Changing an antibody against a molybdopterin synthase subunit

The target, a molybdopterin synthase sulfur carrier subunit from Pseudomonadota: MAKILYFSTLAERLGETMEEIKLPPGVEDLRGLLKMLRMRGKEWPVYLVDDRIQATVNKNFVELDAKINDQDEIGLMLTRR

The starting antibody Fv: VH: QVQLQESGAELVRPGASVKLSCKASGYDIEDYLMNWVKQRPGQGLEWIGNILPAAGEINYNQKFKDKATLTVDKSSNTAYIQLSSPTSEDSAVYYCTRMHGVRIYWGQGTTLTVSA VL: DIQLTQSPALMSASPGEKVTMTCSASSSSNYVYWYQQKPRSSPKPWIYLISKLESGVPARFSGSGSGTSYSLTISSMEAEDAATYYCQQNDQFLFTFGGGTKLELK

Computed backbone of the complex, before any changes:
Amino acid sequence: MAKILYFSTLAERLGETMEEIKLPPGVEDLRGLLKMLRMRGKEWPVYLVDDRIQATVNKNFVELDAKINDQDEIGLMLTRR
Amino acid sequence: QVQLQESGAELVRPGASVKLSCKASGYDIEDYLMNWVKQRPGQGLEWIGNILPAAGEINYNQKFKDKATLTVDKSSNTAYIQLSSPTSEDSAVYYCTRMHGVRIYWGQGTTLTVSA
Amino acid sequence: DIQLTQSPALMSASPGEKVTMTCSASSSSNYVYWYQQKPRSSPKPWIYLISKLESGVPARFSGSGSGTSYSLTISSMEAEDAATYYCQQNDQFLFTFGGGTKLELK
Repeated sequence: MAKILYFSTLAERLGETMEEIKLPPGVEDLRGLLKMLRMRGKEWPVYLVDDRIQATVNKNFVELDAKINDQDEIGLMLTRR
Repeated sequence: QVQLQESGAELVRPGASVKLSCKASGYDIEDYLMNWVKQRPGQGLEWIGNILPAAGEINYNQKFKDKATLTVDKSSNTAYIQLSSPTSEDSAVYYCTRMHGVRIYWGQGTTLTVSA
Repeated sequence: DIQLTQSPALMSASPGEKVTMTCSASSSSNYVYWYQQKPRSSPKPWIYLISKLESGVPARFSGSGSGTSYSLTISSMEAEDAATYYCQQNDQFLFTFGGGTKLELK
């Protein structure tokens, strides 16, 4: 299962610090992951907007077109640009 | 506008602990990976370590583990590097850098001179 | 732990010549950066993620690489390109710099 870490302000806004999920077919990159998470409604579409997110995959900062799989550790945090 | 403002040049005696600063403007420093880099005169770049308070990360180059201590003061929006027991080998320019996504931004550097 | 070896340490080129310098890593990474540094100046970000040019970098510059070998190429040397170039790699928040290639105008 993929491990998702929500850091600092993002964790506070979402009410979650970490979760493990099985990525559905069709979620192949971080952009797809953010789209899936936004479907939860409530605060999720407010904060998980592509241009407001910095992301890591296995402790490496990446662009949102980075490929992901169920073995990855994914870090998400808000940017204050 | 986002900028990194490093402290001015320092001249210190051997053994006297020294603390160099890097003040951020335009963003909350705790949310970004802040690196420190050393460059001796006429020499290459050496990574010292980094800090990302939002993720609970502090990482050091093994070479600098007992020399450098990295901290962030959220209230002043300033990152610090403290160098213990300075010697002439610590005389260098010290840069702070900020990572934003995949892009890296550099401060202007602070020259540290440790008197013989 | 990644080790980066840059070669050559020193090279010269005449205006108009093609320049290629290399950076060899002990293990592969997609997170490779290049910096240009001139005397008494801070390093300037030049190329990020192997091949992407920073804003303001002339189009004559390019970056490439695969596996453990990465290159910075200047298609046609200009006088202003004389500088020291550093490669840098990061993995899991750990950073490493290469030793640098000093490029001089011949």

The site spans the target's strand residues Phe7 and Gln54, its loop from Lys59 to Glu63, and its C-terminal tail. The heavy chain reaches the strands and tail, and both chains meet the loop, where target Phe61 lies against several binder side chains. Numbering is sequential along each chain. All structures and binding effects here are computed, not measured. Each mutant is compared with the baseline, the best design so far.

1. Is heavy-chain His100→Leu expected to enhance or reduce affinity? Neither, so the baseline stays. In CDR-H3, histidine rests against target Gln54, whereas leucine leans on Thr79. Heavy-chain Asp31 gains a hydrogen bond to target Ser8, but Asp28 loses its salt bridge to Arg80 and Tyr32 its packing on Gln54. These shifts may cancel.

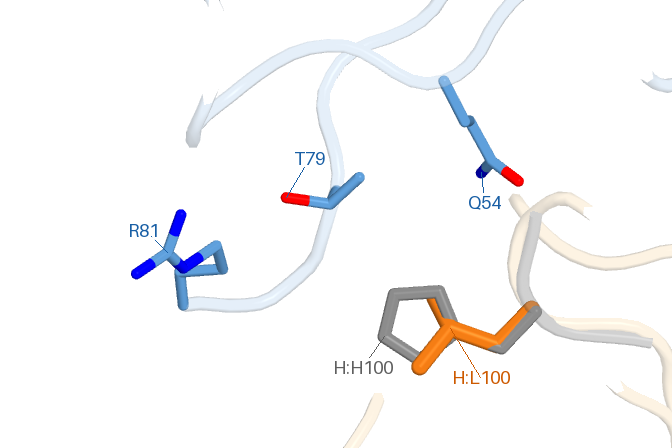
Heavy-chain His100→Leu near target Gln54, Thr79 and Arg81, with the old side chain gray, the new one orange and the target blue. These views use one predicted model apiece and draw its polar contacts as dashes; the description keeps to bonds found in a majority of the models.

2. Does light-chain Asp91→Tyr make a better or a worse binder? A predicted worse one. This CDR-L3 aspartate hydrogen-bonds to target Asn60, and the mutant has no reliable pose. A large ring may not fit where a short polar group does.

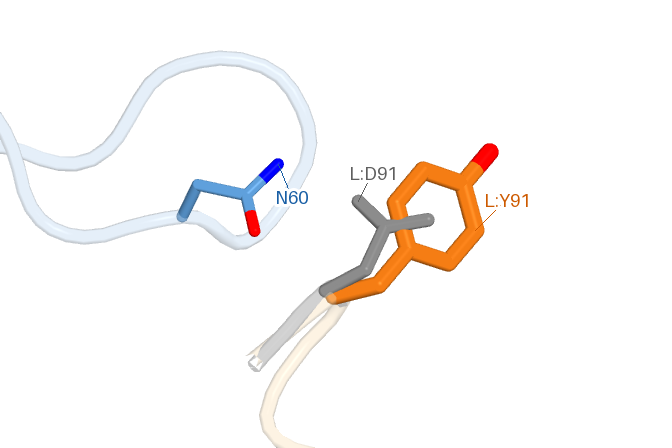
Light-chain Asp91→Tyr beside target Asn60.

3. Will the target be bound less tightly after light-chain Gln92→Phe? Yes, far less tightly, by prediction. The CDR-L3 glutamine lies against target Lys59, and its backbone hydrogen-bonds to Lys59 and Asn60. The mutant cannot be placed with confidence, perhaps because the rigid ring disturbs that close backbone approach.

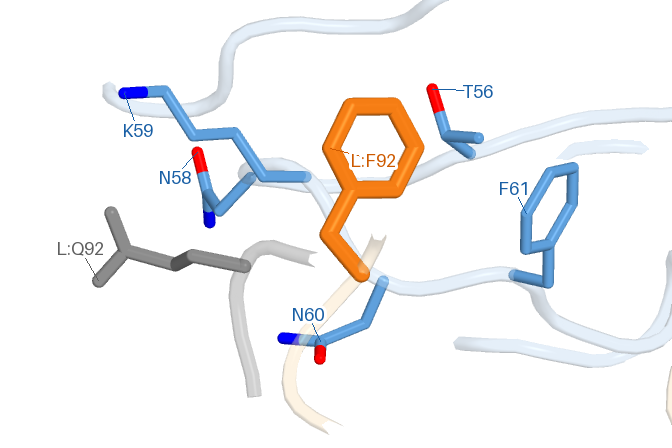
Light-chain Gln92→Phe near target Lys59, Asn60 and Phe61.

4. Is heavy-chain Val102→Leu expected to raise or lower affinity? To lower it greatly. Valine in CDR-H3 sits against target Val62 and Glu63, while leucine leaves the binding mode uncertain. Both are hydrophobic, so length or branching probably matters.

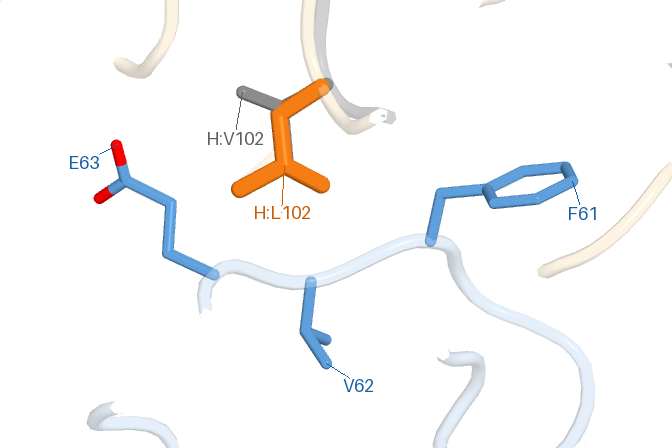
Heavy-chain Val102→Leu, laid onto the earlier design's pose, with target Phe61, Val62 and Glu63.

5. Does heavy-chain Met99→Ile turn this into a better or a worse binder? A much worse one, as modelled. The CDR-H3 methionine touches target Phe61, and no dependable complex emerges with isoleucine. A flexible chain may follow the ring better than a branched one.

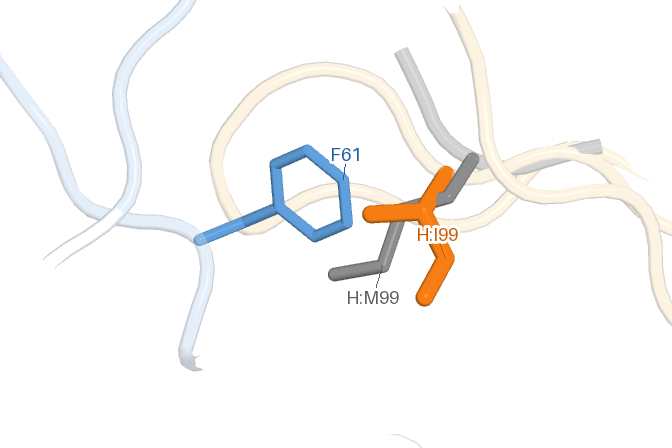
Heavy-chain Met99→Ile beside target Phe61.

6. Will the target be held less tightly after light-chain Tyr31→His? No, predicted binding is about equal, and the baseline stays. Tyrosine in CDR-L1 covers target Asn60 and Val62, but histidine reaches only Asn60. Light-chain Gln92 also loses its backbone bond to target Lys59. Neither lost contact seems essential.

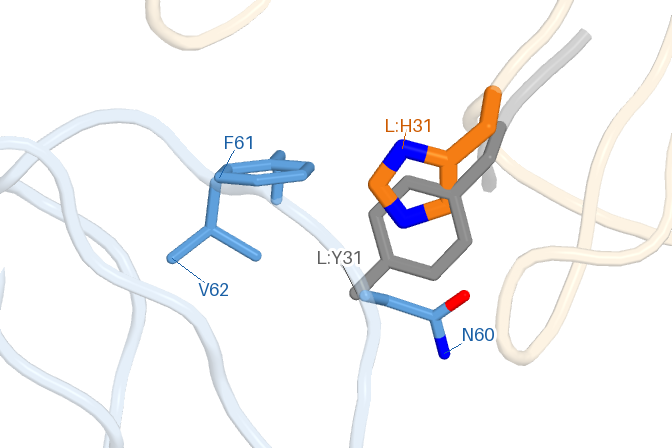
Light-chain Tyr31→His with target Asn60, Phe61 and Val62.

7. Is heavy-chain Tyr32→Trp expected to enhance or reduce affinity? To reduce it sharply. This CDR-H1 tyrosine rests on target Gln54 and hydrogen-bonds to the backbone of Arg80. With tryptophan the pose becomes unreliable, suggesting too little room for a double ring.

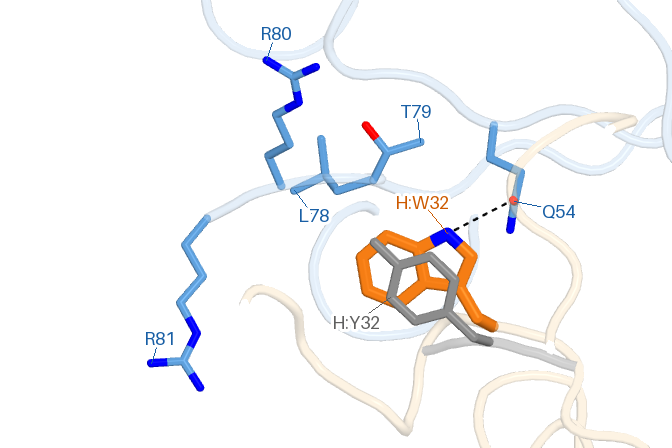
Heavy-chain Tyr32→Trp near target Gln54, Thr79 and Arg80.

8. Does heavy-chain Gly101→Arg give a better or a worse binder? A predicted better one, which becomes the baseline. The CDR-H3 glycine offers only a backbone hydrogen bond to target Gln54. Arginine keeps it, lies against Gln54 and hydrogen-bonds to the backbone of target Asp50 and Ile53. Elsewhere, heavy-chain Glu30 gains a bond to target Ser8, and light-chain Gln92 loses its backbone bond to Lys59. Arginine's reach and its ability to donate hydrogen bonds to carbonyls plausibly explain the gain.

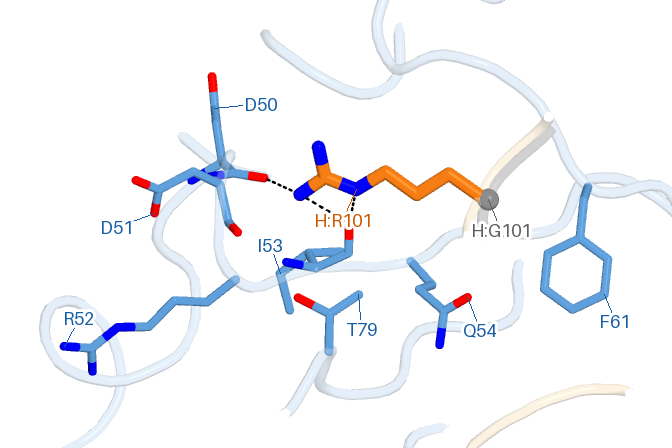
Heavy-chain Gly101→Arg with target Asp50, Ile53 and Gln54.

9. Will the target be bound less tightly after light-chain Asp91→Asn? No, more tightly in the prediction, and this change is carried forward too. Aspartate hydrogen-bonds to target Asn60, whereas asparagine only grazes it here, so the contacts do not explain the gain. Shedding the charge may help, provided the side chain stays smaller than tyrosine.

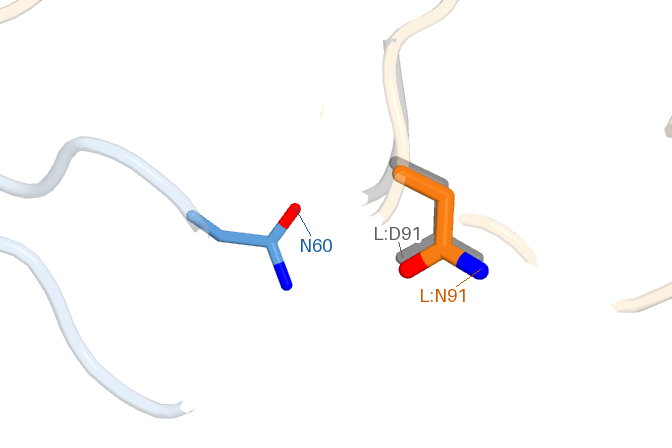
Light-chain Asp91→Asn beside target Asn60.

10. Is light-chain Phe93→Ser expected to strengthen or weaken binding? To weaken it greatly. The CDR-L3 phenylalanine spans target Thr56, Lys59 and Phe61, with a backbone bond to Lys59. The serine mutant has no trustworthy pose, probably because so much nonpolar surface is gone.

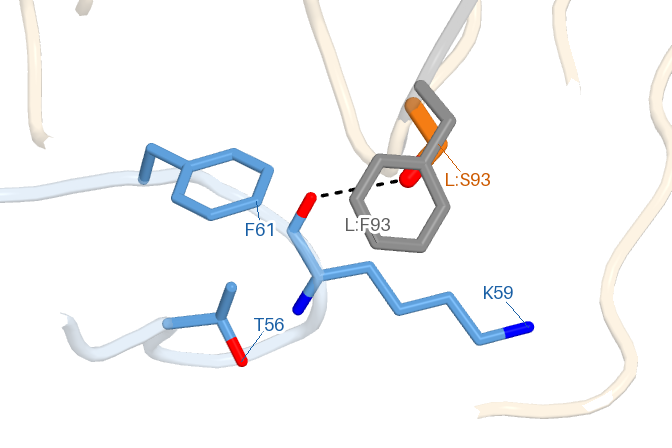
Light-chain Phe93→Ser with target Thr56, Lys59 and Phe61.

11. Does heavy-chain Leu52→Met make a better or a worse binder? A worse one, by computation. Leucine in CDR-H2 just brushes target Phe61 and Met77, while methionine settles against both. The added contact leaves the decline unexplained.

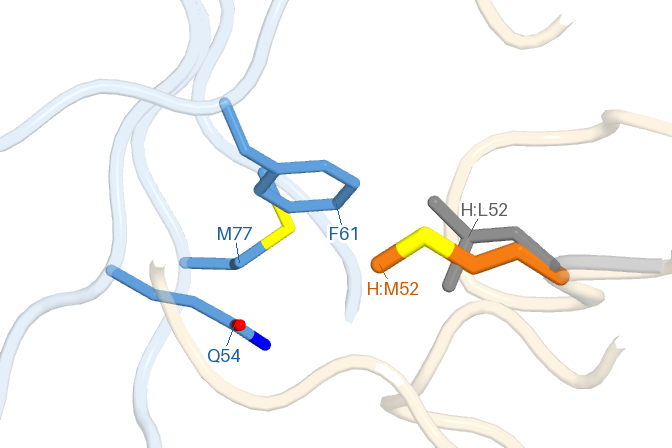
Heavy-chain Leu52→Met near target Gln54, Phe61 and Met77.

12. Will the target be held less tightly after heavy-chain Ala55→Met? No, it is predicted to be held far more tightly, and this mutant becomes the baseline. The CDR-H2 alanine touches target Phe7. Methionine extends to Met77 as well, and heavy-chain Leu52 now rests on target Phe61. Filling this hydrophobic patch apparently outweighs the losses: the salt bridge from heavy-chain Glu57 to target Lys59, and the packing of heavy-chain Arg101 on Gln54 and light-chain Phe93 on Thr56.

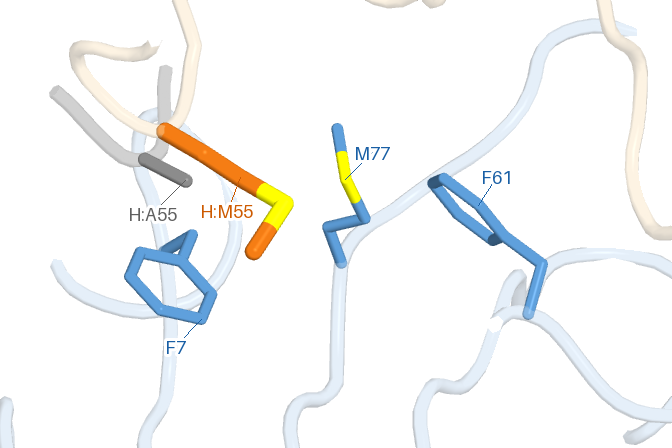
Heavy-chain Ala55→Met with target Phe7, Phe61 and Met77.

13. Is heavy-chain Tyr32→Phe expected to enhance or reduce affinity? To enhance it, making this the new baseline. Tyrosine now hydrogen-bonds to target Thr79 as well as the Arg80 backbone. Phenylalanine gives up both bonds, keeps the Gln54 contact and lies against Thr79. Heavy-chain Glu30 and Asp31 gain salt bridges to target Arg81, and Arg101 returns to Gln54, though His100 loses a hydrogen bond to Thr79. Given the tryptophan result, a smaller ring may let the target's tail settle more favorably.

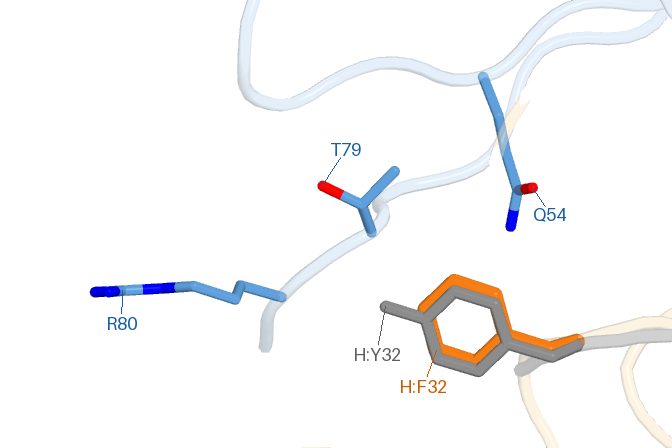
Heavy-chain Tyr32→Phe near target Gln54, Thr79 and Arg80.

14. Does light-chain Tyr48→Phe give a better or a worse binder? Neither, as predicted binding stays comparable, and the baseline is kept. This framework tyrosine has no stable contact with the target, and phenylalanine only skims target Glu63. The hydroxyl seems to matter little.

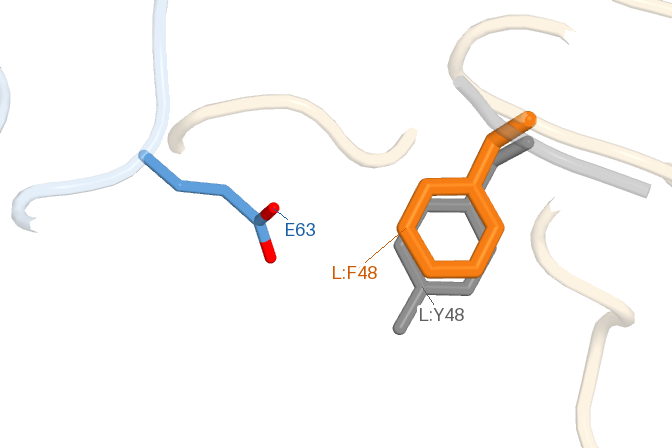
Light-chain Tyr48→Phe beside target Glu63.

15. Will the target be bound less tightly after heavy-chain Leu52→Tyr? Yes, less tightly, as modelled. Leucine rests on target Phe61. Tyrosine keeps that contact, reaches Met77 and hydrogen-bonds to Gln54. As with methionine, more contact accompanies a poorer result, perhaps because longer side chains strain the surrounding fit.

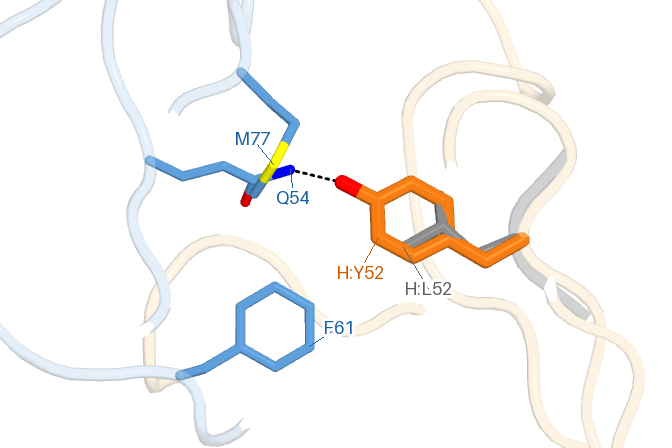
Heavy-chain Leu52→Tyr with target Gln54, Phe61 and Met77.

16. Is heavy-chain Leu33→Tyr expected to raise or lower affinity? To lower it greatly. The CDR-H1 leucine lies against target Phe61, and the mutant's placement is uncertain. Tyrosine probably crowds the side chains gathered around that ring.

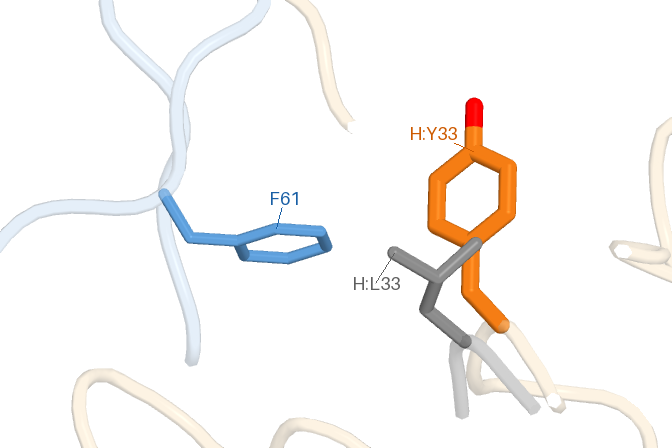
Heavy-chain Leu33→Tyr, laid onto the earlier design's pose, beside target Phe61.

The best design overall is mutant 13, carrying heavy-chain Tyr32→Phe, Ala55→Met and Gly101→Arg with light-chain Asp91→Asn. It is predicted to bind far better than the start, with a confidently modelled interface.

Its sequence: VH: QVQLQESGAELVRPGASVKLSCKASGYDIEDFLMNWVKQRPGQGLEWIGNILPAMGEINYNQKFKDKATLTVDKSSNTAYIQLSSPTSEDSAVYYCTRMHRVRIYWGQGTTLTVSA VL: DIQLTQSPALMSASPGEKVTMTCSASSSSNYVYWYQQKPRSSPKPWIYLISKLESGVPARFSGSGSGTSYSLTISSMEAEDAATYYCQQNNQFLFTFGGGTKLELK

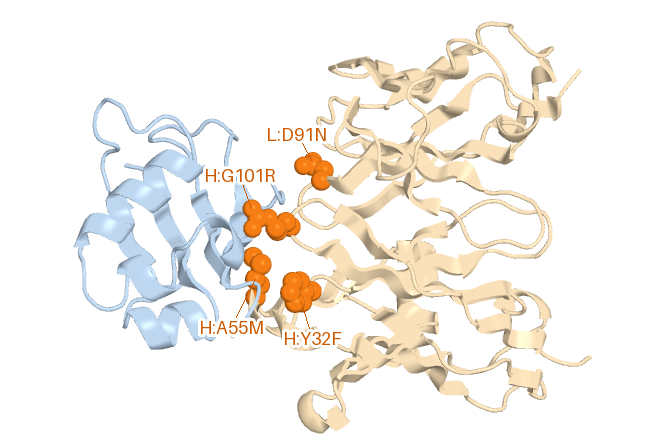
The whole final complex, with the target pale blue, the binder pale orange and side chains that differ from the start as orange spheres.

The predictions favor a close hydrophobic fit around target Phe61, supplied by heavy-chain Leu33, Leu52 and Met99 and light-chain Phe93, with compact heavy-chain Val102 against target Val62 and Glu63. They favor a long nonpolar side chain at heavy-chain 55 for target Phe7 and Met77, arginine at 101 for the backbone of target Asp50 and Ile53, and phenylalanine at 32 against target Gln54 and Thr79, with acidic neighbors meeting Arg81. At target Lys59 and Asn60 they favor light-chain Gln92 and a small, neutral, polar residue at 91, where asparagine does hydrogen-bond to Asn60 in the final model.

They disfavor extra bulk at heavy-chain 32, 33, 52 and 102, isoleucine at heavy-chain 99, aromatic rings at light-chain 91 and 92, and losing the ring at light-chain 93.